# Side-chain swaps in a nanobody against a peptidyl-prolyl isomerase

The target is a peptidyl-prolyl cis-trans isomerase from Bacteroidales.

Target sequence: MYYRKKQKRPNPYKEANEAFLEAKAREEGIVALDNGVLYKVLEKGGGTRTPTPRGIVYVHYTGRLIDGTVFDTTEGEALPALFRVNELIMGWQIALTRMHEGDTWEVYIPAKWAYGATKMDDIPAYSTLVFTMTLVKIER

Starting nanobody, numbered sequentially along the chain: EVQLVESGGGQVETGGSLRLSCQASGSTSRINSMAWFRQRPGKEREFVATIYLLVDLPTYGSSVKGRFTISRDNAKSTVYLQMNSLKPEDTAVYYCYAKMFGGKSWGQGTQVTVSS

Modelled complex:
Amino acid sequence: MYYRKKQKRPNPYKEANEAFLEAKAREEGIVALDNGVLYKVLEKGGGTRTPTPRGIVYVHYTGRLIDGTVFDTTEGEALPALFRVNELIMGWQIALTRMHEGDTWEVYIPAKWAYGATKMDDIPAYSTLVFTMTLVKIER
Amino acid sequence: EVQLVESGGGQVETGGSLRLSCQASGSTSRINSMAWFRQRPGKEREFVATIYLLVDLPTYGSSVKGRFTISRDNAKSTVYLQMNSLKPEDTAVYYCYAKMFGGKSWGQGTQVTVSS
Repeated sequence: MYYRKKQKRPNPYKEANEAFLEAKAREEGIVALDNGVLYKVLEKGGGTRTPTPRGIVYVHYTGRLIDGTVFDTTEGEALPALFRVNELIMGWQIALTRMHEGDTWEVYIPAKWAYGATKMDDIPAYSTLVFTMTLVKIER
Repeated sequence: EVQLVESGGGQVETGGSLRLSCQASGSTSRINSMAWFRQRPGKEREFVATIYLLVDLPTYGSSVKGRFTISRDNAKSTVYLQMNSLKPEDTAVYYCYAKMFGGKSWGQGTQVTVSS
């Protein structure tokens, strides 16, 4: 028992980001994972391989906030970005380990699997992140 | 947060060689790839070469493949562009580029002029 009451403060931004996920989860074509990550398959690739956590992958992506503001993109780049899967935010790891080569997904990542309560450059605290992601190739 | 400084540009005759350098400073541990782009007179900026730092894997634009080599100094955050068999159409401002997750940086460019 606490001797002082916890203060409750409204956080409209946090609430809006949570409401966005709740609304998104009801849309047609959305797959909801048990961990709270949502995705929609935009295009199926022809590949059969799925990345492992220690794998290295080539990814084209665009990342947006819930209002559509782009905070990062490979659009206009000649080449995709290259990543080791287990060094990425957990929401990406969850998505990539379920994708096959050539897949394009739209992925909706709750803040807890991204940056949580931490503000990052152009990403406010408590942001739901929306990524369009193409798994271009699995290097290893 | 990452600063890039190019050097090594200059004037050379057709068939000659030049080596460009790009020194990165700042938060260099977060760099995903480093690349060279160029802007020829009256043209849009175009891709020349990139190297993925995680695996030291180079990739080249079709117009320079076999003539240019991108490499890096493992001890420093420096990449190089070795340009051989230069042609007048390689005349351009060459830009160093670094991509990080959540960010990107461009250098100020270095002029390469290839005379007939």

All structures here are computed, and each outcome comes from comparing predicted interfaces, not from measurement.

## Design 1

Q: The starting binder's Tyr52 lies against the target's Tyr58, Ala81 and Leu82 and hydrogen-bonds to its Pro80 backbone. Binder Phe101 sits among target Tyr61, Phe83, Trp92 and Phe131. What happens with phenylalanine in place of Tyr52 and isoleucine in place of Phe101?

A: The design is predicted to bind far worse, so the starting sequence remains the current lead. No reliable pose emerges. Losing either the hydroxyl at 52 or the ring at 101 could be responsible.

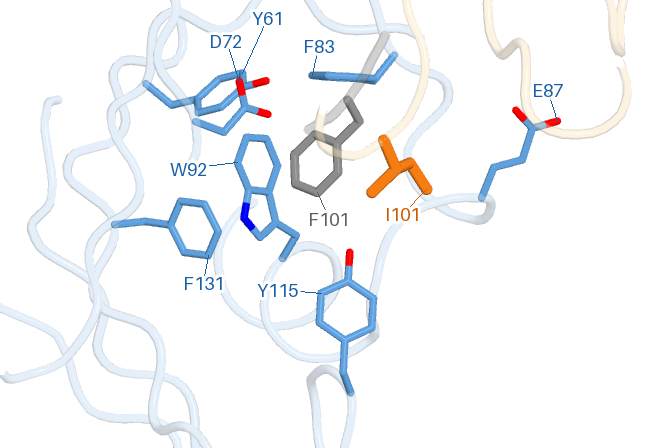
Isoleucine in place of Phe101 near target Tyr61, Phe83 and Trp92, with the old side chain gray, the new one orange and target residues blue. The close-ups each come from a single predicted structure, whose polar contacts are dashed; the text goes by what most predictions agree on, which may be fewer bonds.

## Design 2

Q: In the binder's CDR2, Tyr52 covers target Tyr58, Ala81 and Leu82, while Val55 grazes target Ile56 and Leu82. How do glycine in place of Tyr52 and tyrosine in place of Val55 fare?

A: By the model, binding is far less likely. The binder cannot be placed with confidence, so contacts offer no explanation, though glycine necessarily gives up the ring and hydroxyl at 52.

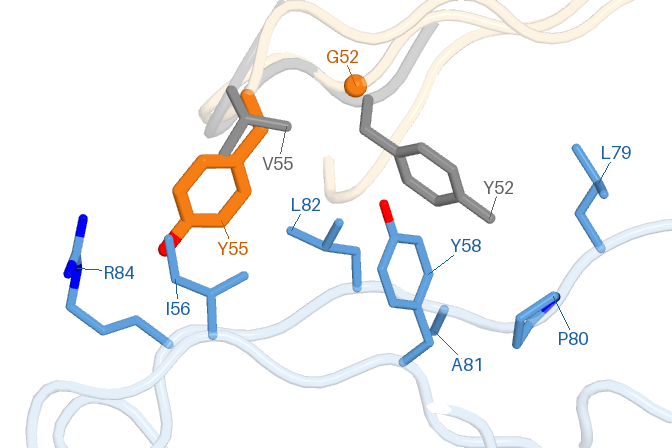
Glycine in place of Tyr52 and tyrosine in place of Val55, overlaid on the earlier pose near target Ile56, Tyr58 and Leu82.

## Design 3

Q: Gly102 in the binder's CDR3 makes a backbone hydrogen bond to target Asp72. What does arginine in place of Gly102 do?

A: It is predicted to bind worse. The arginine forms salt bridges with the target's Asp121 and Asp122, bonds to its Met120 backbone and touches its Ile123, but the Asp72 bond disappears, and binder Phe101 leaves target Trp92. The new charge pairs may not repay a shift in the loop.

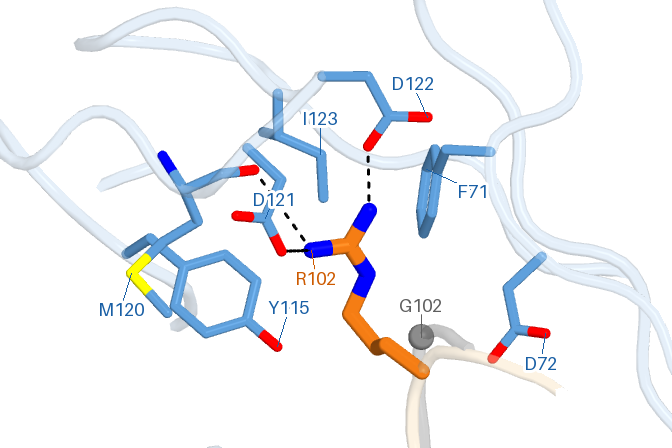
Arginine in place of Gly102, with target Asp72, Met120, Asp121, Asp122 and Ile123.

## Design 4

Q: Lys99 in the binder's CDR3 forms a salt bridge with target Asp72. What about arginine in place of Lys99?

A: This design is predicted to bind far better and becomes the current lead. Arg99 pairs with the target's Asp72 and Glu77, hydrogen-bonds to its Tyr61 and Thr73 backbone, and rests on its Ala81. Binder Gly102, Gly103 and Lys104 also gain hydrogen bonds. Arginine's broad, flat guanidinium group can serve more partners than lysine's amine, which probably settles the whole loop.

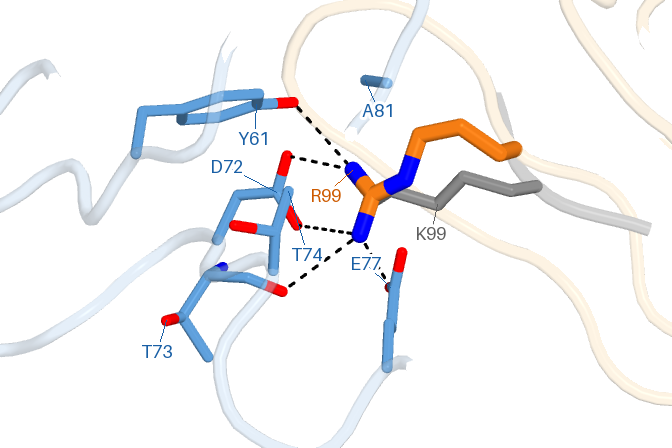
Arginine in place of Lys99, with target Tyr61, Asp72, Thr73, Glu77 and Ala81.

## Design 5

Q: Binder Leu54 contacts target Ile56, Leu82, Phe83 and Arg84, and binder Tyr97 hydrogen-bonds to target Glu77. What follows from serine in place of Leu54 and phenylalanine in place of Tyr97?

A: Predicted binding is much worse. Ser54 finds a hydrogen bond to target Glu87 but gives up leucine's packing, and Phe97, lacking a hydroxyl, only brushes Glu77. Either loss could explain the drop.

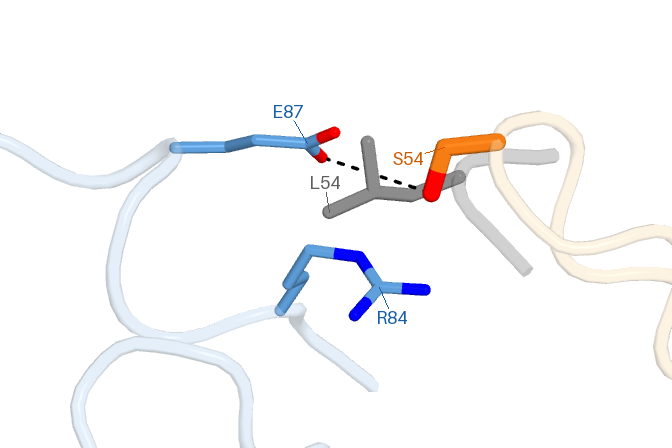
Serine in place of Leu54 near target Arg84 and Glu87, with the old binder overlaid on the new pose.

## Design 6

Q: Binder Thr59 rests on target Leu79, and binder Phe101 now nestles among target Phe83, Leu88, Ile89 and Trp92. How do serine in place of Thr59 and leucine in place of Phe101 compare?

A: The model makes this design far less likely to bind. Ser59 hardly reaches Leu79. Leu101 touches target Tyr61, Phe83 and Trp92 but misses Leu88 and Ile89, and neighboring CDR3 backbone bonds are lost. Leucine may fill this hydrophobic pocket less well than a ring, though neither swap is tested alone.

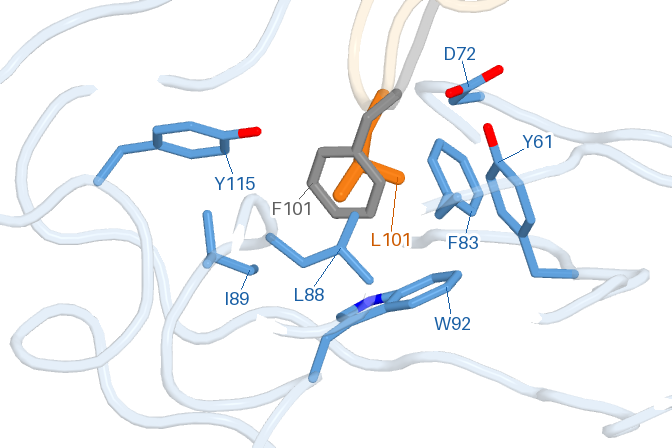
Leucine in place of Phe101, with target Tyr61, Phe83, Leu88, Ile89 and Trp92.

## Design 7

Q: With binder Thr59 leaning on target Leu79, what is the effect of alanine in place of Thr59?

A: Predicted binding is about the same, and the current lead stays. Ala59 scarcely touches Leu79, so this contact seems dispensable. That points to the swap at 101 as the likelier problem in design 6.

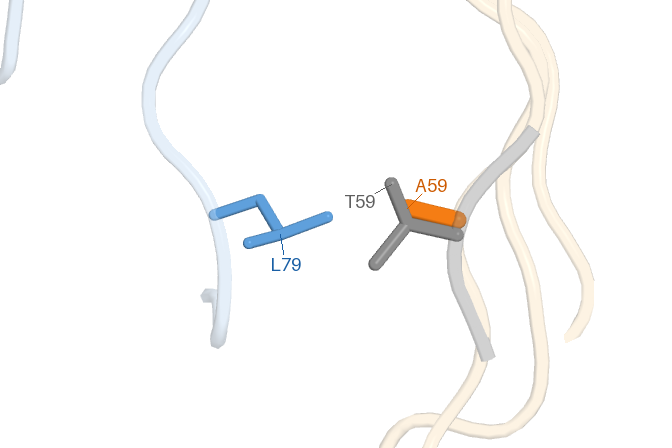
Alanine in place of Thr59, beside target Leu79.

## Design 8

Q: Binder Val55 skims target Ile56, Tyr58, Leu82 and Glu139, while binder Arg99 bridges target Asp72 and Glu77. What comes of isoleucine in place of Val55 and tyrosine in place of Arg99?

A: The pair is predicted to bind far worse. Ile55 settles against Glu139. Tyr99 keeps the contacts with target Tyr61 and Ala81, but a neutral ring cannot form salt bridges, which is plausibly the main cost.

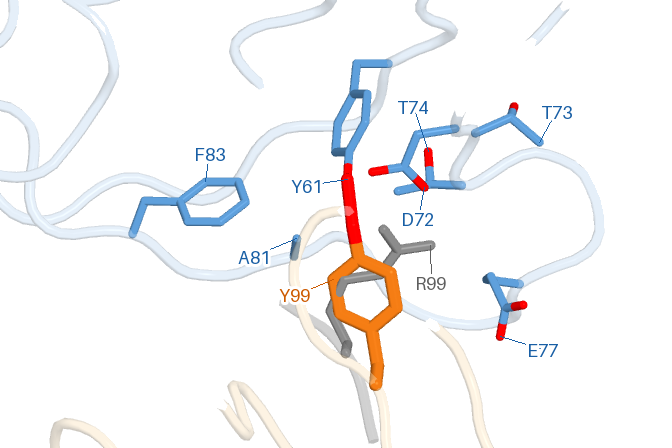
Tyrosine in place of Arg99, with target Tyr61, Asp72, Glu77 and Ala81.

## Design 9

Q: Binder Phe101 occupies the target's hydrophobic pocket, and the backbone of binder Gly103 bonds to target Asp72. What happens with tyrosine in place of Phe101 and alanine in place of Gly103?

A: Binding becomes less likely, by the model. Tyr101 hydrogen-bonds to the target's Glu87 and Arg84 backbone while leaving its Ile89 and Trp92. Binder residues 102 and 103 lose their backbone bonds. The hydroxyl may draw the ring toward polar partners, although alanine could contribute too.

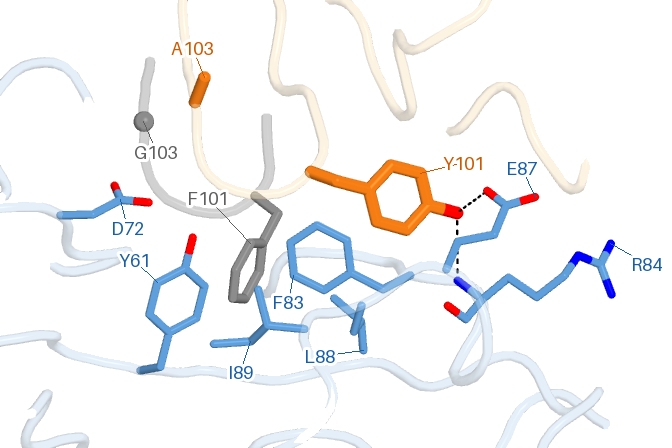
Tyrosine in place of Phe101 and alanine in place of Gly103, with target Asp72, Phe83, Arg84 and Glu87.

## Design 10

Q: Binder Val55 makes only glancing contact with target Ile56, Tyr58, Leu82 and Glu139. How does tryptophan in place of Val55 fare?

A: It is predicted to bind much worse. Trp55 presses against Ile56, Leu82 and Glu139, but binder Leu54 loses target Arg84, and binder Gly102 loses its bond to target Tyr61. The bulky ring probably nudges the binder off more useful contacts.

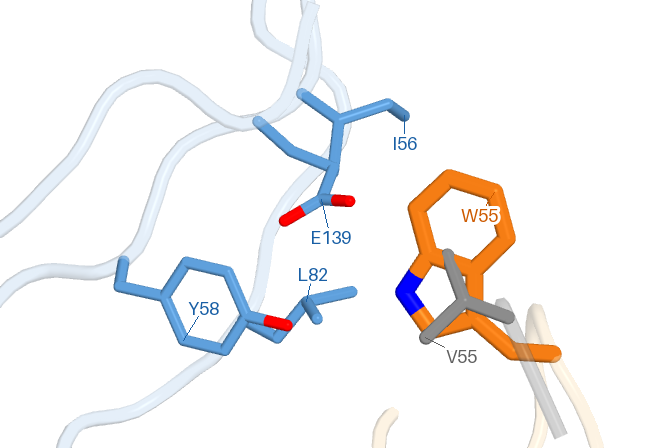
Tryptophan in place of Val55, with target Ile56, Tyr58, Leu82 and Glu139.

## Design 11

Q: Binder Thr50 sits against target Leu79, and binder Gly103 bonds through its backbone to target Asp72. What about glutamate in place of Thr50 and proline in place of Gly103?

A: By the model, this design is far less likely to bind. Glu50 makes little contact with Leu79, Pro103 lies against target Asp121, and binder Arg99 loses its bonds to target Tyr61, Asp72 and Thr73. Proline, rigid and without a backbone NH, may distort CDR3, and a charge beside leucine may also hurt.

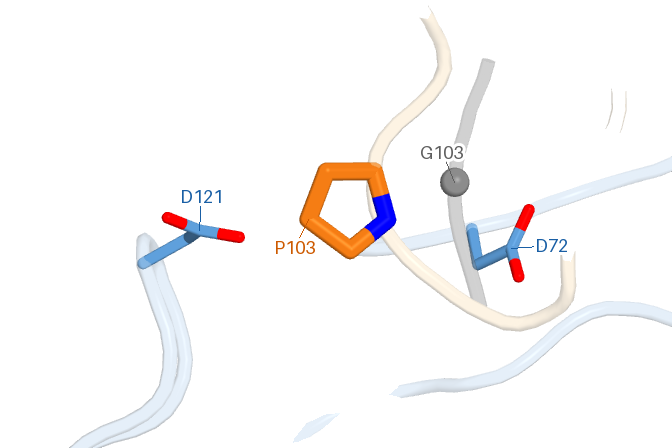
Proline in place of Gly103, with target Asp72 and Asp121.

## Design 12

Q: What does proline in place of Thr50, a binder residue touching target Leu79, do on its own?

A: Much worse binding is predicted. Pro50 still meets Leu79, as binder Tyr60 now does, but binder Leu54 loses target Arg84, and CDR3 loses backbone bonds to target Tyr61 and Asp72. Proline may strain the backbone at the base of CDR2 and alter how both loops sit.

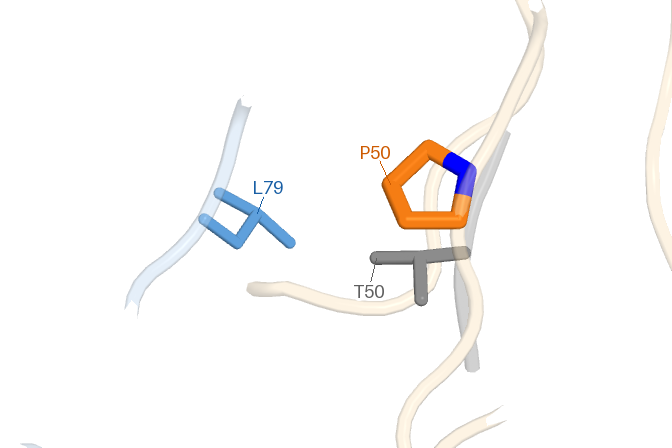
Proline in place of Thr50, beside target Leu79.

## Design 13

Q: Binder Leu54 lies across target Ile56 and Leu82 through Arg84, and binder Gly102 bonds to target Tyr61 and Asp72. How do serine in place of Leu54 and arginine in place of Gly102 work together?

A: The combination is far less likely to bind, by the model, and yields no dependable pose to interpret. Both swaps appeared in earlier designs that fell behind, so their costs may add up.

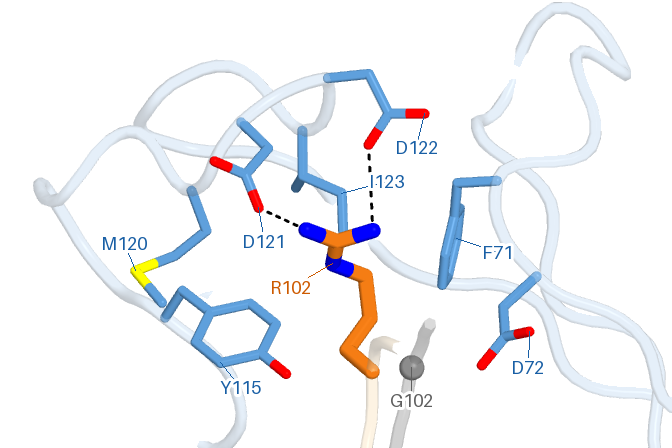
Arginine in place of Gly102, with target Phe71, Asp72, Asp121 and Asp122.

## Design 14

Q: Asn32 in the binder's CDR1 now touches target Phe83, and binder Val55 grazes the patch around target Leu82 and Glu139. What follows from threonine in place of Asn32 and isoleucine in place of Val55?

A: The design is predicted to bind better, and both swaps join Arg99 in the current lead. Thr32 keeps the Phe83 contact, while Ile55 fits more closely against Leu82 and Glu139. One extra carbon may fill a small gap without crowding, though the credit cannot be assigned to either swap.

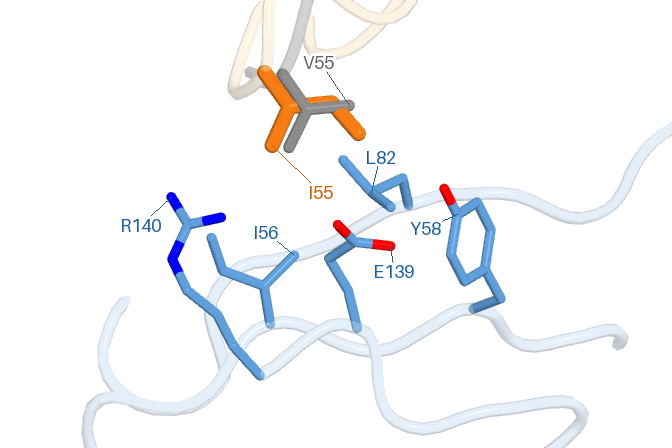
Isoleucine in place of Val55, with target Ile56, Tyr58, Leu82 and Glu139.

## Design 15

Q: Binder Arg30 brushes target Met120 and Asp121, and binder Gly103 bonds to target Asp72. What happens with isoleucine in place of Arg30 and leucine in place of Gly103?

A: The model finds binding about as likely, and neither swap is kept. Ile30 has no consistent target contact, and Leu103 preserves the backbone bond. Position 103 apparently accepts a side chain when that bond survives.

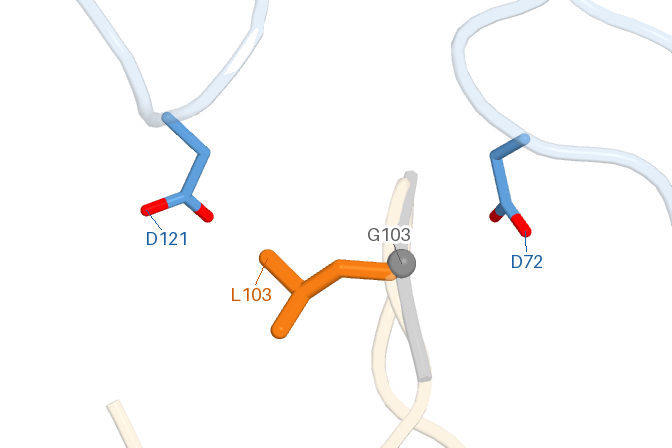
Leucine in place of Gly103, with target Asp72 and Asp121.

## Design 16

Q: Binder Arg30 lightly touches target Met120 and Asp121, while binder Ile55 rests on target Leu82 and Glu139. How do valine in place of Arg30 and lysine in place of Ile55 fare?

A: This design is predicted to bind worse. Val30 makes no lasting contact, and Lys55 gains a salt bridge to Glu139 but loses Leu82. Since design 15 tolerates losing Arg30, trading hydrophobic packing for a charge pair is the likelier cause.

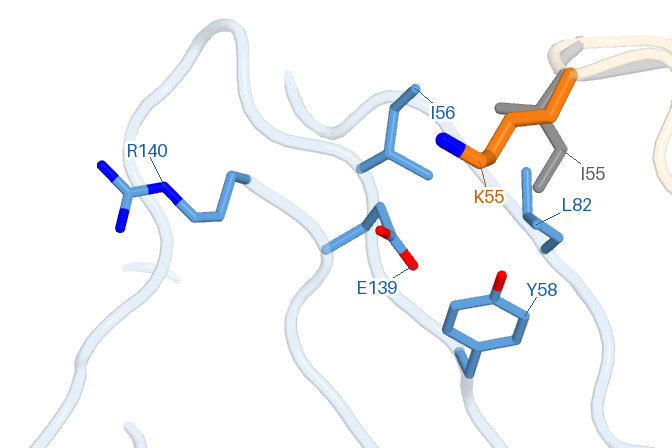
Lysine in place of Ile55, with target Leu82, Glu139 and Arg140.

## Design 17

Q: Binder Thr32 contacts target Phe83, and binder Gly103 bonds to target Asp72. What comes of tyrosine in place of Thr32 and serine in place of Gly103?

A: Binding is more likely, by the model, making this the current lead. Tyr32 stays against Phe83 and adds a hydrogen bond to target Glu87. Ser103 keeps the backbone bond, while binder Leu54 slips off target Leu82. Tyrosine's longer reach plausibly helps, but no design isolates it.

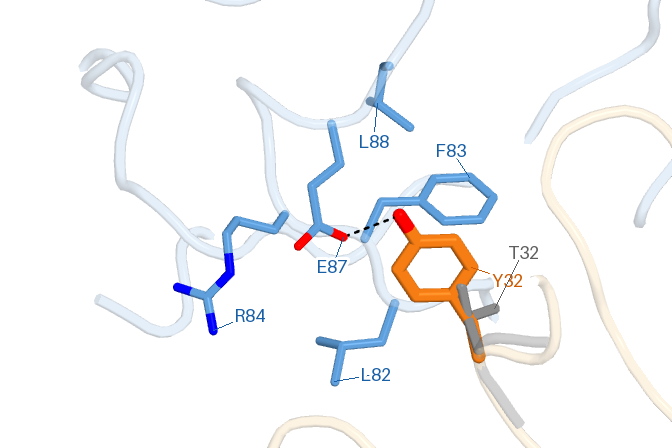
Tyrosine in place of Thr32, with target Phe83, Arg84 and Glu87.

## Design 18

Q: Binder Ile55 lies against target Leu82 and Glu139. What does tryptophan in place of Ile55 do here?

A: It is predicted to bind far worse. Trp55 turns to target Ile56 and Arg84, binder Tyr32 loses its bond to target Glu87, and binder Leu54 leaves target Phe83. As in design 10, the ring seems too large for its neighbors to keep their contacts.

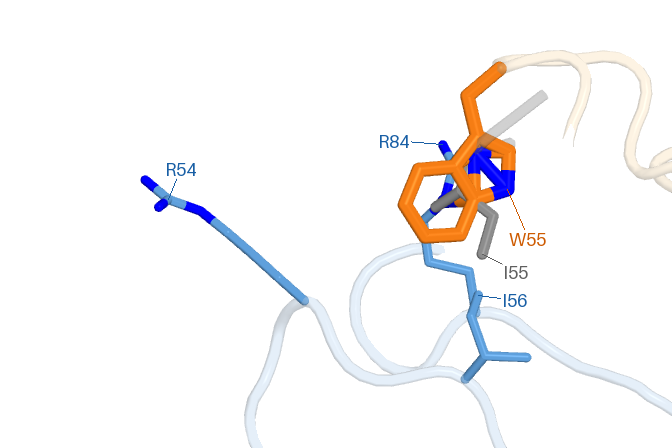
Tryptophan in place of Ile55 near target Arg54, Ile56 and Arg84, with the old binder overlaid on the new pose.

## What this target wants from a binder

Design 17 is the best overall, with a confidently modelled interface, and is predicted to bind far better than the start. It differs by Tyr32, Ile55, Arg99 and Ser103.

Final sequence: EVQLVESGGGQVETGGSLRLSCQASGSTSRIYSMAWFRQRPGKEREFVATIYLLIDLPTYGSSVKGRFTISRDNAKSTVYLQMNSLKPEDTAVYYCYARMFGSKSWGQGTQVTVSS

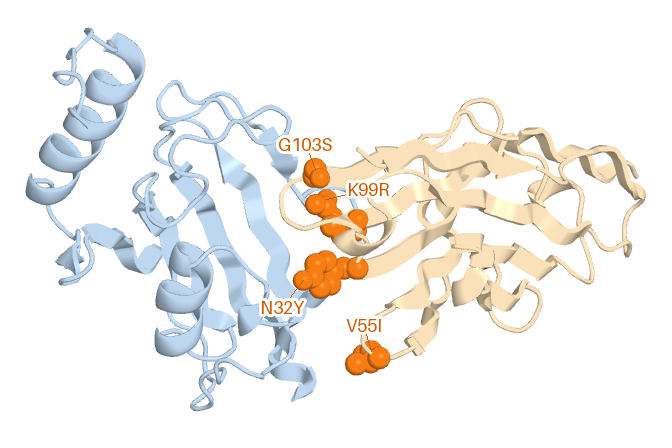
The final complex, with the target pale blue, the binder pale orange and side chains that differ from the start as orange spheres.

Above all, the predictions favor arginine at binder position 99, joining the target's Asp72, Glu77, Tyr61 and Thr73. They also favor phenylalanine at 101 for the pocket of target Phe83, Leu88, Ile89 and Trp92, though its replacements all come paired with other swaps. Nearby, the binder's backbone does the work: glycine suits 102, and glycine, serine or leucine at 103 keeps the bond to target Asp72.

Along the target's stretch from Leu79 to Arg84, the favored binder retains Thr50, Tyr52 and Leu54 and has a medium-sized hydrophobic residue at 55. Its tyrosines at 32 and 97 offer hydroxyls to target Glu87 and Glu77, respectively. Much of this evidence also rests on paired swaps. Binder positions 30 and 59 appear more forgiving.

The predictions argue against tryptophan at binder position 55, proline at 50 and probably at 103, and new salt bridges gained at the expense of existing packing or backbone hydrogen bonds.